User: The target is the dinitrogenase iron-molybdenum cofactor biosynthesis domain-containing protein from Eubacteriales.

Target sequence: MKKKTGFIFMGPYDPKVHHATFDTKVFTGNICTACNLEEAKEVACRMMADGVGMIELCGAFGAEGAQEIIKATEGKVAVGYVVHDREQDPLFEEFFKKKKPQND

Starting minibinder: SSLRDELFALEFVRNLAMANMFTEKIIRKAAKYYNLSPSMVQKLRELLELRKNGKFWKAIIKLMKEYAERLAQ

Predicted structure:
Amino acid sequence: MKKKTGFIFMGPYDPKVHHATFDTKVFTGNICTACNLEEAKEVACRMMADGVGMIELCGAFGAEGAQEIIKATEGKVAVGYVVHDREQDPLFEEFFKKKKPQND
Amino acid sequence: SSLRDELFALEFVRNLAMANMFTEKIIRKAAKYYNLSPSMVQKLRELLELRKNGKFWKAIIKLMKEYAERLAQ
Repeated sequence: MKKKTGFIFMGPYDPKVHHATFDTKVFTGNICTACNLEEAKEVACRMMADGVGMIELCGAFGAEGAQEIIKATEGKVAVGYVVHDREQDPLFEEFFKKKKPQND
Repeated sequence: SSLRDELFALEFVRNLAMANMFTEKIIRKAAKYYNLSPSMVQKLRELLELRKNGKFWKAIIKLMKEYAERLAQ
């Protein structure tokens, strides 16, 4: 049986629309979304019930959010979460900044 | 501050929260860049406090929808 993996994005998403599943010869990948931590816990528990053994969490979770997912899955699923080097902070700030209209 | 400026600030904060970067420092930067009113700064601080109990995302998504609807009128 192929290994099943998950990835959860938390943010301004609609879980009914924003999702994907793909298969390779060795893995099934499951990308799901949630709009808050409670919904993300529900997603993680459904992934676990479906046989997902490893879940990656996007950068919105942090260490504290990851601990909530670990608790929700009863410590039975491997959980990782995305971090970035703090030297990247200016690039994240610039990328996400909503620029005001100036100088037409 | 205008309704559009306040929506821009909410979008900035929402987006940075996706990288675990929503902090008091970011609130101060947003307030300066968008010339935010004290009332809006207080709303952002309240949103920051909601992260402690997992209510941030639902609150900011709801608030941004309200602002976008008012702006469209």

All structures and binding effects here are computed, and confirming them would take experiments.

What does E11K/Y33T do to the binder?

Advisor: The start has no reliable pose, so neither E11 nor Y33 has a known partner. This design ranks worse and also lacks a dependable placement, leaving no contacts to explain why. The start remains the working design.

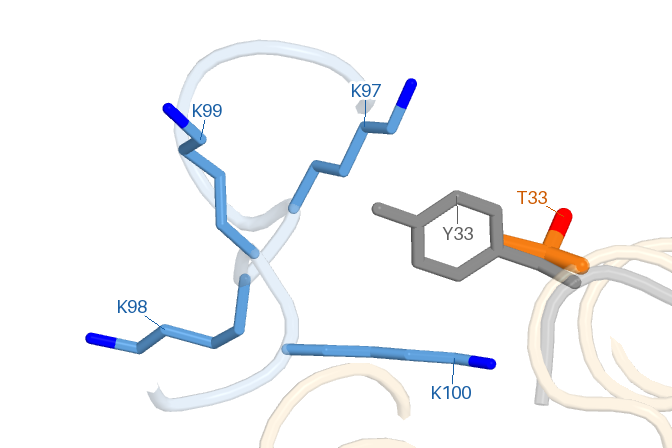
Y33T near target K97 to K100, with the old side chain gray, the new one orange and target residues blue. Only one of the repeated predictions is pictured each time, with dashes for its possible hydrogen bonds; the text follows the consensus of the predictions, so the two can differ.

User: And N15D/L16H/M18F, all in helix 1?

Advisor: These residues have no established contacts either. The design comes out behind in the prediction, and its position is too uncertain to suggest a cause.

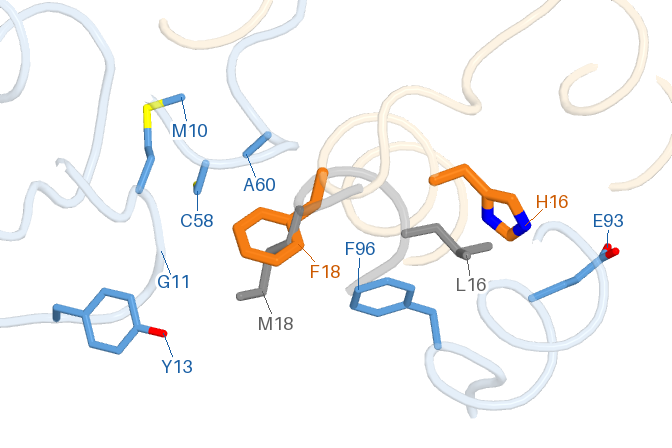
M18F and L16H with target M10, Y13, A60, E93 and F96.

User: How about F12Y/A19Y in the same helix?

Advisor: Again, the old residues have no known partners. This design ranks better and takes up a defined pose. Y12 lies against target E93, F96 and K97 and hydrogen-bonds to the E93 backbone, which a phenylalanine side chain cannot do. Y19 reaches target F92 and F96. A new polar anchor and added aromatic packing could both help. The pair enters the working design.

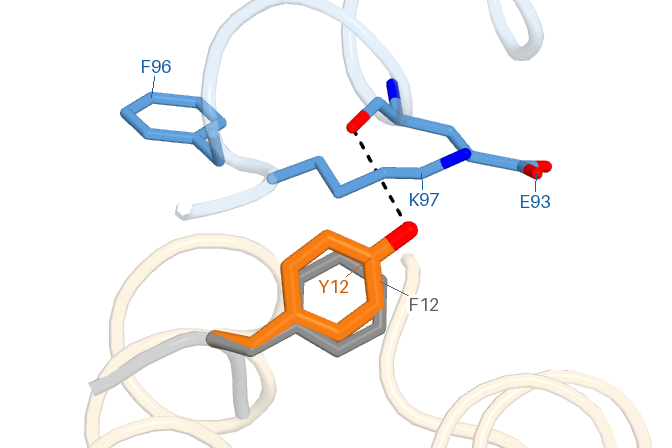
F12Y with target E93, F96 and K97.

User: Next is F8E/E11W/Y19L. F8 rests on target K98 and P101, E11 forms a salt bridge with K98, and Y19 meets those target phenylalanines.

Advisor: Predicted affinity is lower, and the pose becomes uncertain. Losing the salt bridge or the ring at position 19 could be responsible, but the mutations cannot be separated.

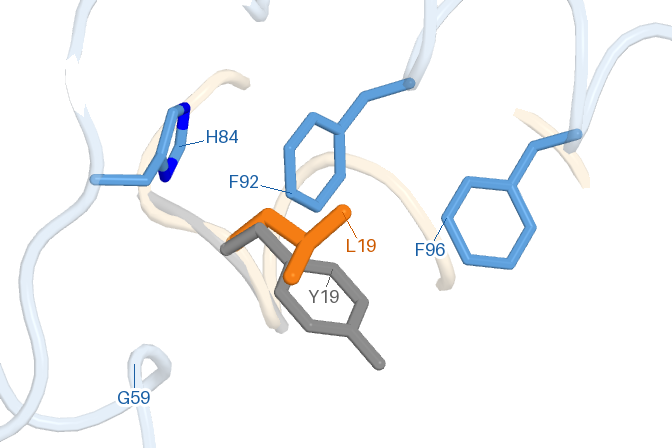
Y19L in an overlay with target G59, H84, F92 and F96.

User: What about Y12K/L16I/N20G? Y12 bonds to the target E93 backbone, L16 touches target F92, and loop residue N20 makes a backbone hydrogen bond with target R86.

Advisor: The modelled interaction gets much weaker, with no trustworthy pose. Lysine probably replaces the tyrosine ring poorly and brings positive charge near target K97, while glycine may loosen the loop.

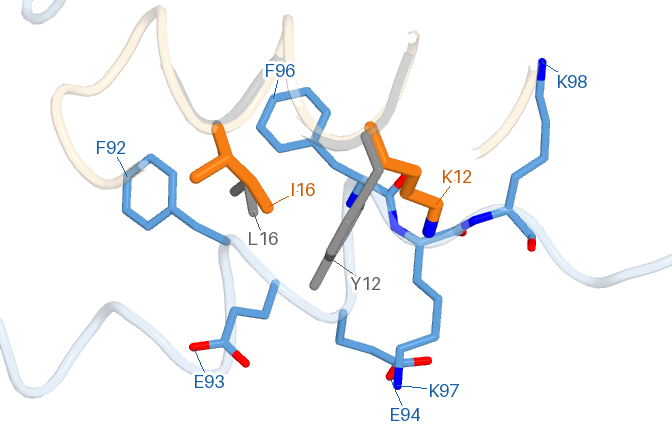
Y12K and L16I in an overlay with target F92, E93, F96 and K97.

User: F8Y/Y19Q/W57M changes the rings on target K98 and P101, on target F92 and F96, and, from helix 4, on target M10, G11 and N36.

Advisor: It ranks worse and has no convincing placement. Flexible glutamine and methionine may cover less hydrophobic surface than the rings they replace.

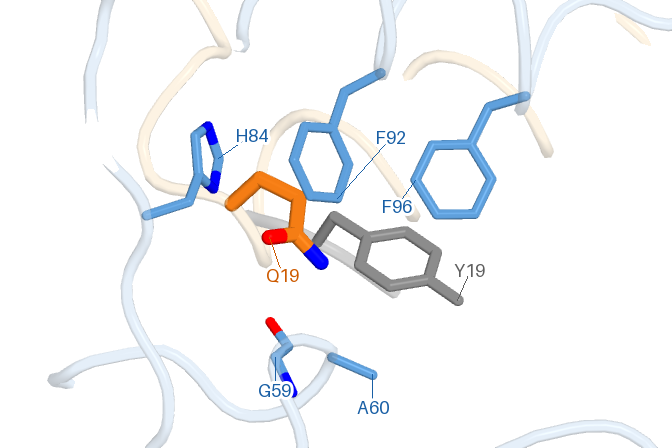
Y19Q with target G59, A60, H84, F92 and F96.

User: And N15E/Y19A/Y33F? N15 and Y19 both touch target F96, and Y33, in helix 2, lies along target K97.

Advisor: This falls far behind in the prediction, without a settled pose. Alanine likely leaves the target's phenylalanines uncovered, though the added charge at 15 and the missing hydroxyl at 33 may also matter.

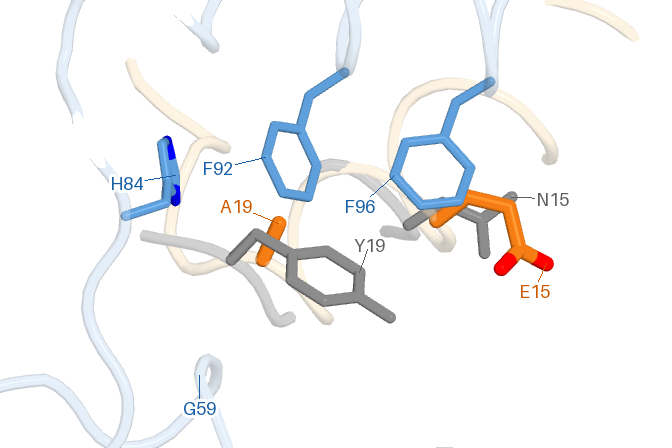
Y19A and N15E with target G59, H84, F92 and F96.

User: Now F8D/M18H/I61A. F8 sits on target K98 and P101. M18 touches target G11, P12 and Y13 and shares a backbone hydrogen bond with A60. I61, in helix 4, grazes target C35.

Advisor: These mutations are predicted to stabilize the complex, and all join the working design. D8 stays against target K98, H18 touches target A60 and bonds to its backbone, and A61 has no steady partner.

The neighbors shift too. Binder L16 trades target F92 for E93, Y19 gains G59 and A60, and R14 and M21 leave P12 and H84, respectively. An acid beside the target's lysine-rich tail is a plausible benefit, but no single mutation can take the credit.

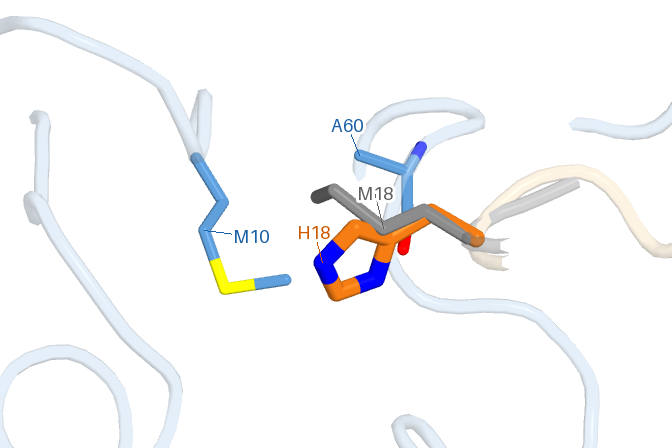
M18H in an overlay with target M10 and A60.

User: What happens with L16I/Y19I/Y33F? L16 touches target E93, and Y19 spans target G59, A60, H84, F92 and F96. Y33 lies on target K97 and bonds to the K98 backbone.

Advisor: Predicted affinity is much lower, and no clear pose emerges. Isoleucine probably cannot span the Y19 site, and phenylalanine has no side-chain donor for the target backbone.

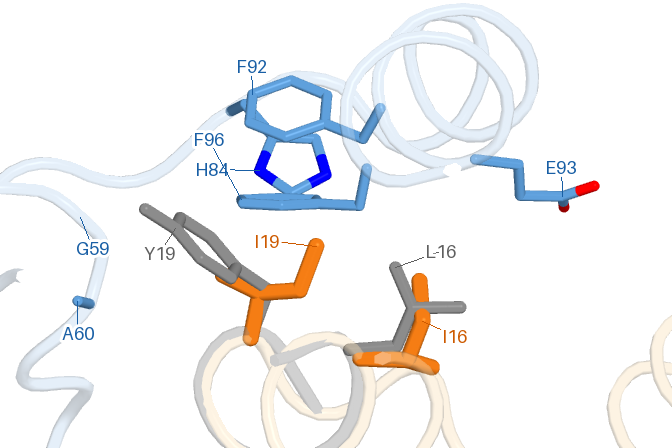
Y19I and L16I in an overlay with target G59, A60, H84, F92, E93 and F96.

User: L16V/K29Q alters two partners of target E93: L16 packs against it, and K29, in helix 2, forms a salt bridge.

Advisor: The design ranks far worse. V16 only brushes target F96. Q29 hydrogen-bonds to target E93 and touches K97, but the charge pairing is gone. Binder M21 gains contact with E93, while Y12 loses its bond to that residue's backbone. Weaker anchoring around E93 is the likely cost.

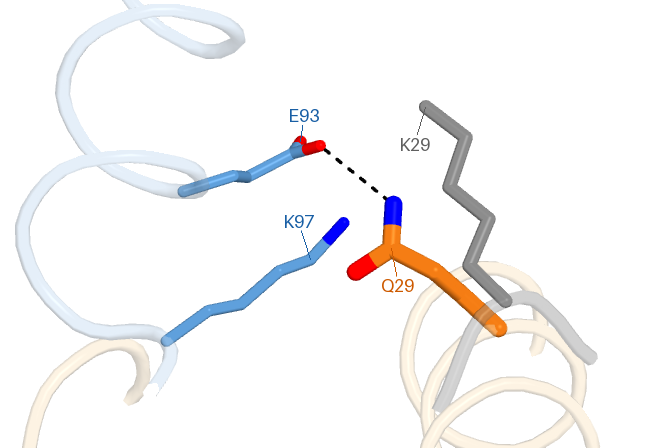
K29Q with target E93 and K97.

User: And E11Q/M21F? E11 pairs with target K98, and loop residue M21 rests on target D89 and F92.

Advisor: They are predicted to destabilize the complex greatly, leaving its arrangement uncertain. Glutamine cannot keep the salt bridge, and a rigid ring may not fit where methionine can bend.

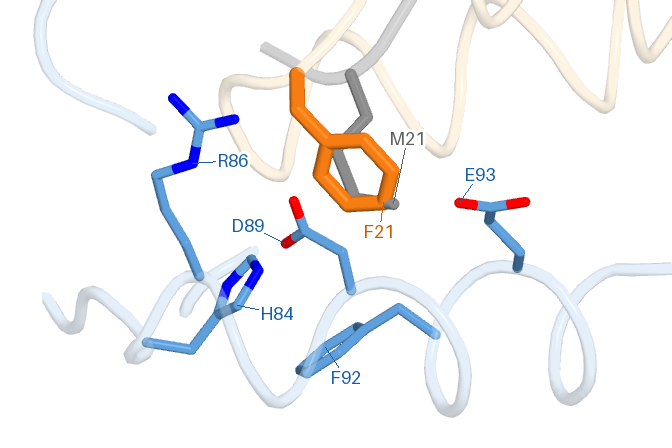
M21F with target H84, R86, D89, F92 and E93.

User: How does N20Y/Y34F fare? N20 now only skims target R86, and Y34, in helix 2, bonds to the target K98 backbone.

Advisor: It comes out far behind in the prediction, with no dependable pose. F34 lacks the hydroxyl for that bond, and tyrosine may crowd the loop at 20.

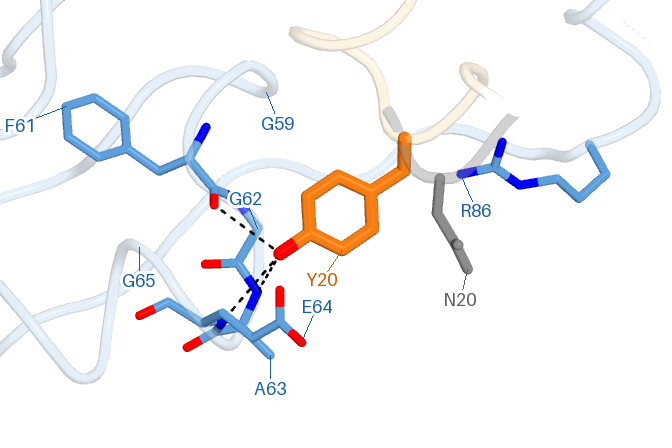
N20Y with target G59, G62, E64 and R86.

User: Consider N15E/Y19R. N15 touches target F96, and Y19 covers the patch from target G59 and A60 to H84, F92 and F96.

Advisor: The modelled interaction gets weaker. E15 and R19 pack against the same target residues as before, so the packing partners alone don't explain it. Charged groups may be costly to bury against this largely nonpolar patch.

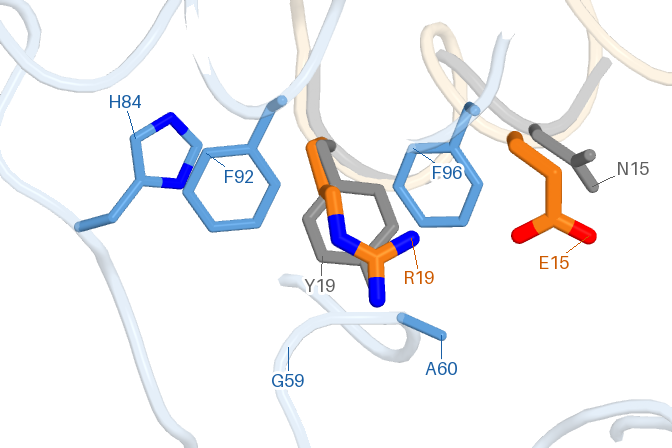
Y19R and N15E with target G59, A60, H84, F92 and F96.

User: What about H18N/Y19A/Y33R? H18 bonds to the target A60 backbone, Y19 fills the neighboring patch, and Y33 holds target K97 and K98.

Advisor: It ranks much worse and cannot be placed reliably. Alanine again removes the ring at 19, and arginine may be repelled by the target's lysines. The effect of N18 is unclear.

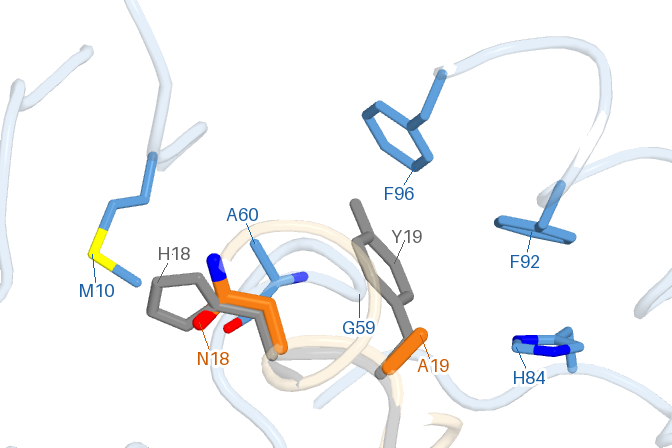
Y19A and H18N in an overlay with target M10, A60, H84, F92 and F96.

User: Next, D5I/N20D/Y33W. D5, in helix 1, forms a salt bridge with target K100. N20 skims target R86, and Y33 contacts target K97 and the K98 backbone.

Advisor: Predicted affinity is about the same, so the working design stays as it is. I5 gives up the salt bridge and touches target P101, while D20 gains a bridge to target R86. W33 keeps the tyrosine's contacts and adds target K100, suggesting that another aromatic hydrogen-bond donor can serve here. Gains and losses may cancel.

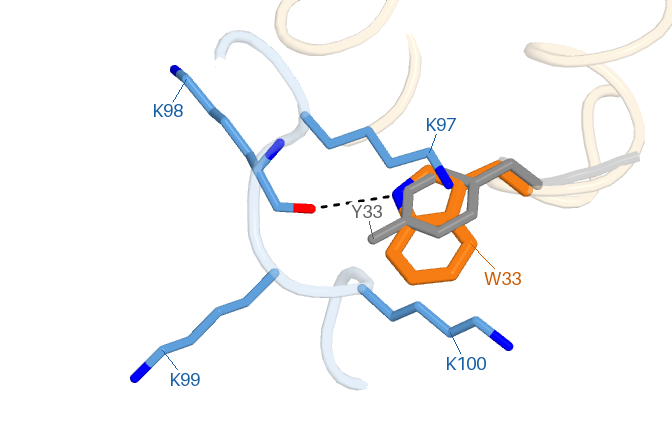
Y33W with target K97, K98, K99 and K100.

User: And D8E/L16I, where D8 touches target K98 and L16 touches target E93?

Advisor: This comes out behind in the prediction. Both new residues keep those partners, but Y12 loses its bond to the target E93 backbone, as it does in the design containing L16V. Branching close to the backbone at 16 may disturb the neighboring tyrosine, although E8 could contribute.

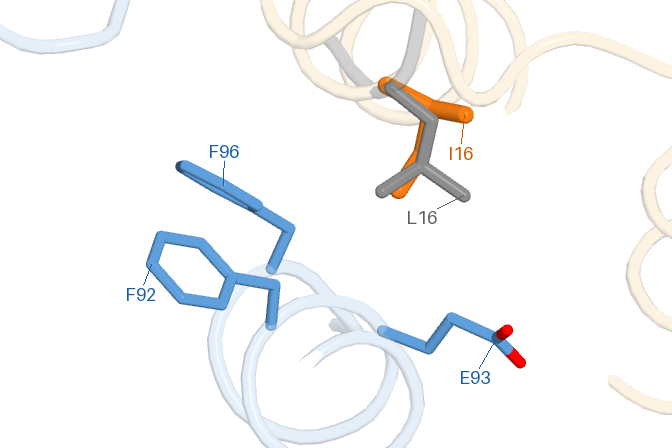
L16I with target F92, E93 and F96.

User: What does D8N/I26F do? D8 lies against target K98, and I26, in helix 2, against target E93.

Advisor: The design ranks worse. Both contacts persist, and binder L16 and M21 even gain target F92 and E93, respectively. Losing negative charge near K98, or adding bulk at 26, may outweigh that extra packing.

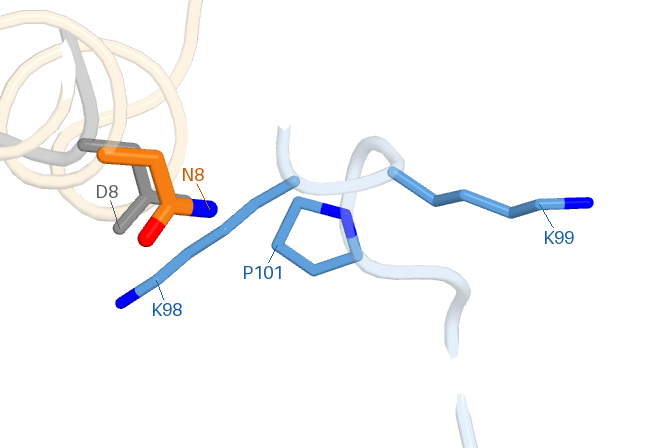
D8N with target K98, K99 and P101.

User: How about R14Y/T23S/M40F? They sit in helix 1, a loop and helix 3, and none of the old residues touches the target steadily.

Advisor: Predicted affinity is much higher, making this the working design. Y14 settles on target P12, while S23 and F40 have no steady target partners. Binder L16 regains target F92, and M21 regains H84. H18 swaps its packing and side-chain bond with target A60 for a bond between backbones, and Y19 leaves target G59.

Aromatic rings pack well on proline, so Y14 is a plausible contributor, but S23 and F40 could act through the binder's own fold.

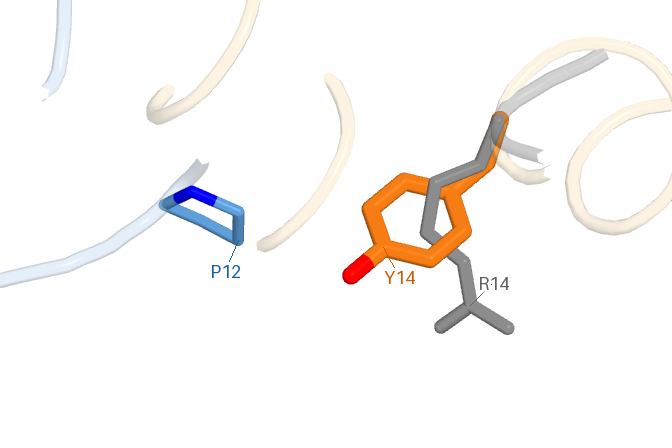
R14Y in an overlay with target P12.

User: Which design is best overall, and what does this target want?

Advisor: That last design is best. It ranks far better than the start, has a confidently predicted interface, and carries F8D/F12Y/R14Y/M18H/A19Y/T23S/M40F/I61A.

Final sequence: SSLRDELDALEYVYNLAHYNMFSEKIIRKAAKYYNLSPSFVQKLRELLELRKNGKFWKAIAKLMKEYAERLAQ

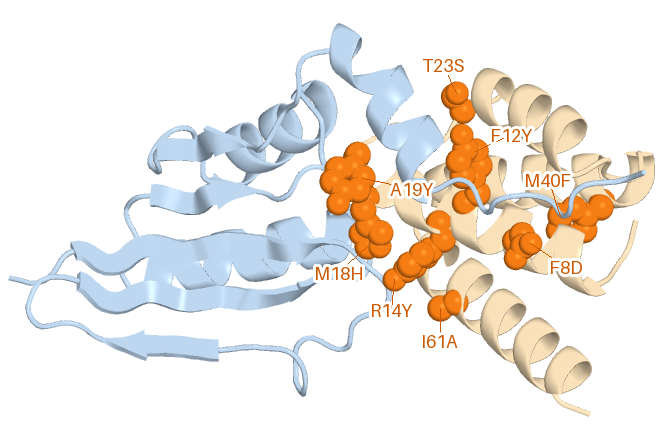
The final complex, with the target pale blue, the binder pale orange and side chains that differ from the start as orange spheres.

Because mutations always come in groups, the preferences at single positions are inferences. The predictions favor aromatic and hydrophobic cover for target F92 and F96, supplied by binder Y12, L16, Y19 and M21, with neutral N15 alongside. Around target E93, they favor the Y12 hydroxyl bonding to its backbone and a positive K29 pairing with its side chain.

For target K98, they favor acids at binder positions 8 and 11, which both form salt bridges in the final model, and aromatic hydrogen-bond donors at 33 and 34 for its backbone. Binder Y14 and W57 cover the target's loop around P12, while the backbones of binder residues 18 and 20 bond to target A60 and G59.

The predictions argue against smaller or charged replacements for Y19, isoleucine or valine at 16, an acid at 15 and bulky rings at 20 or 21. They also disfavor removing the charges at 8, 11 and 29, or the hydrogen-bond donors at 12, 33 and 34.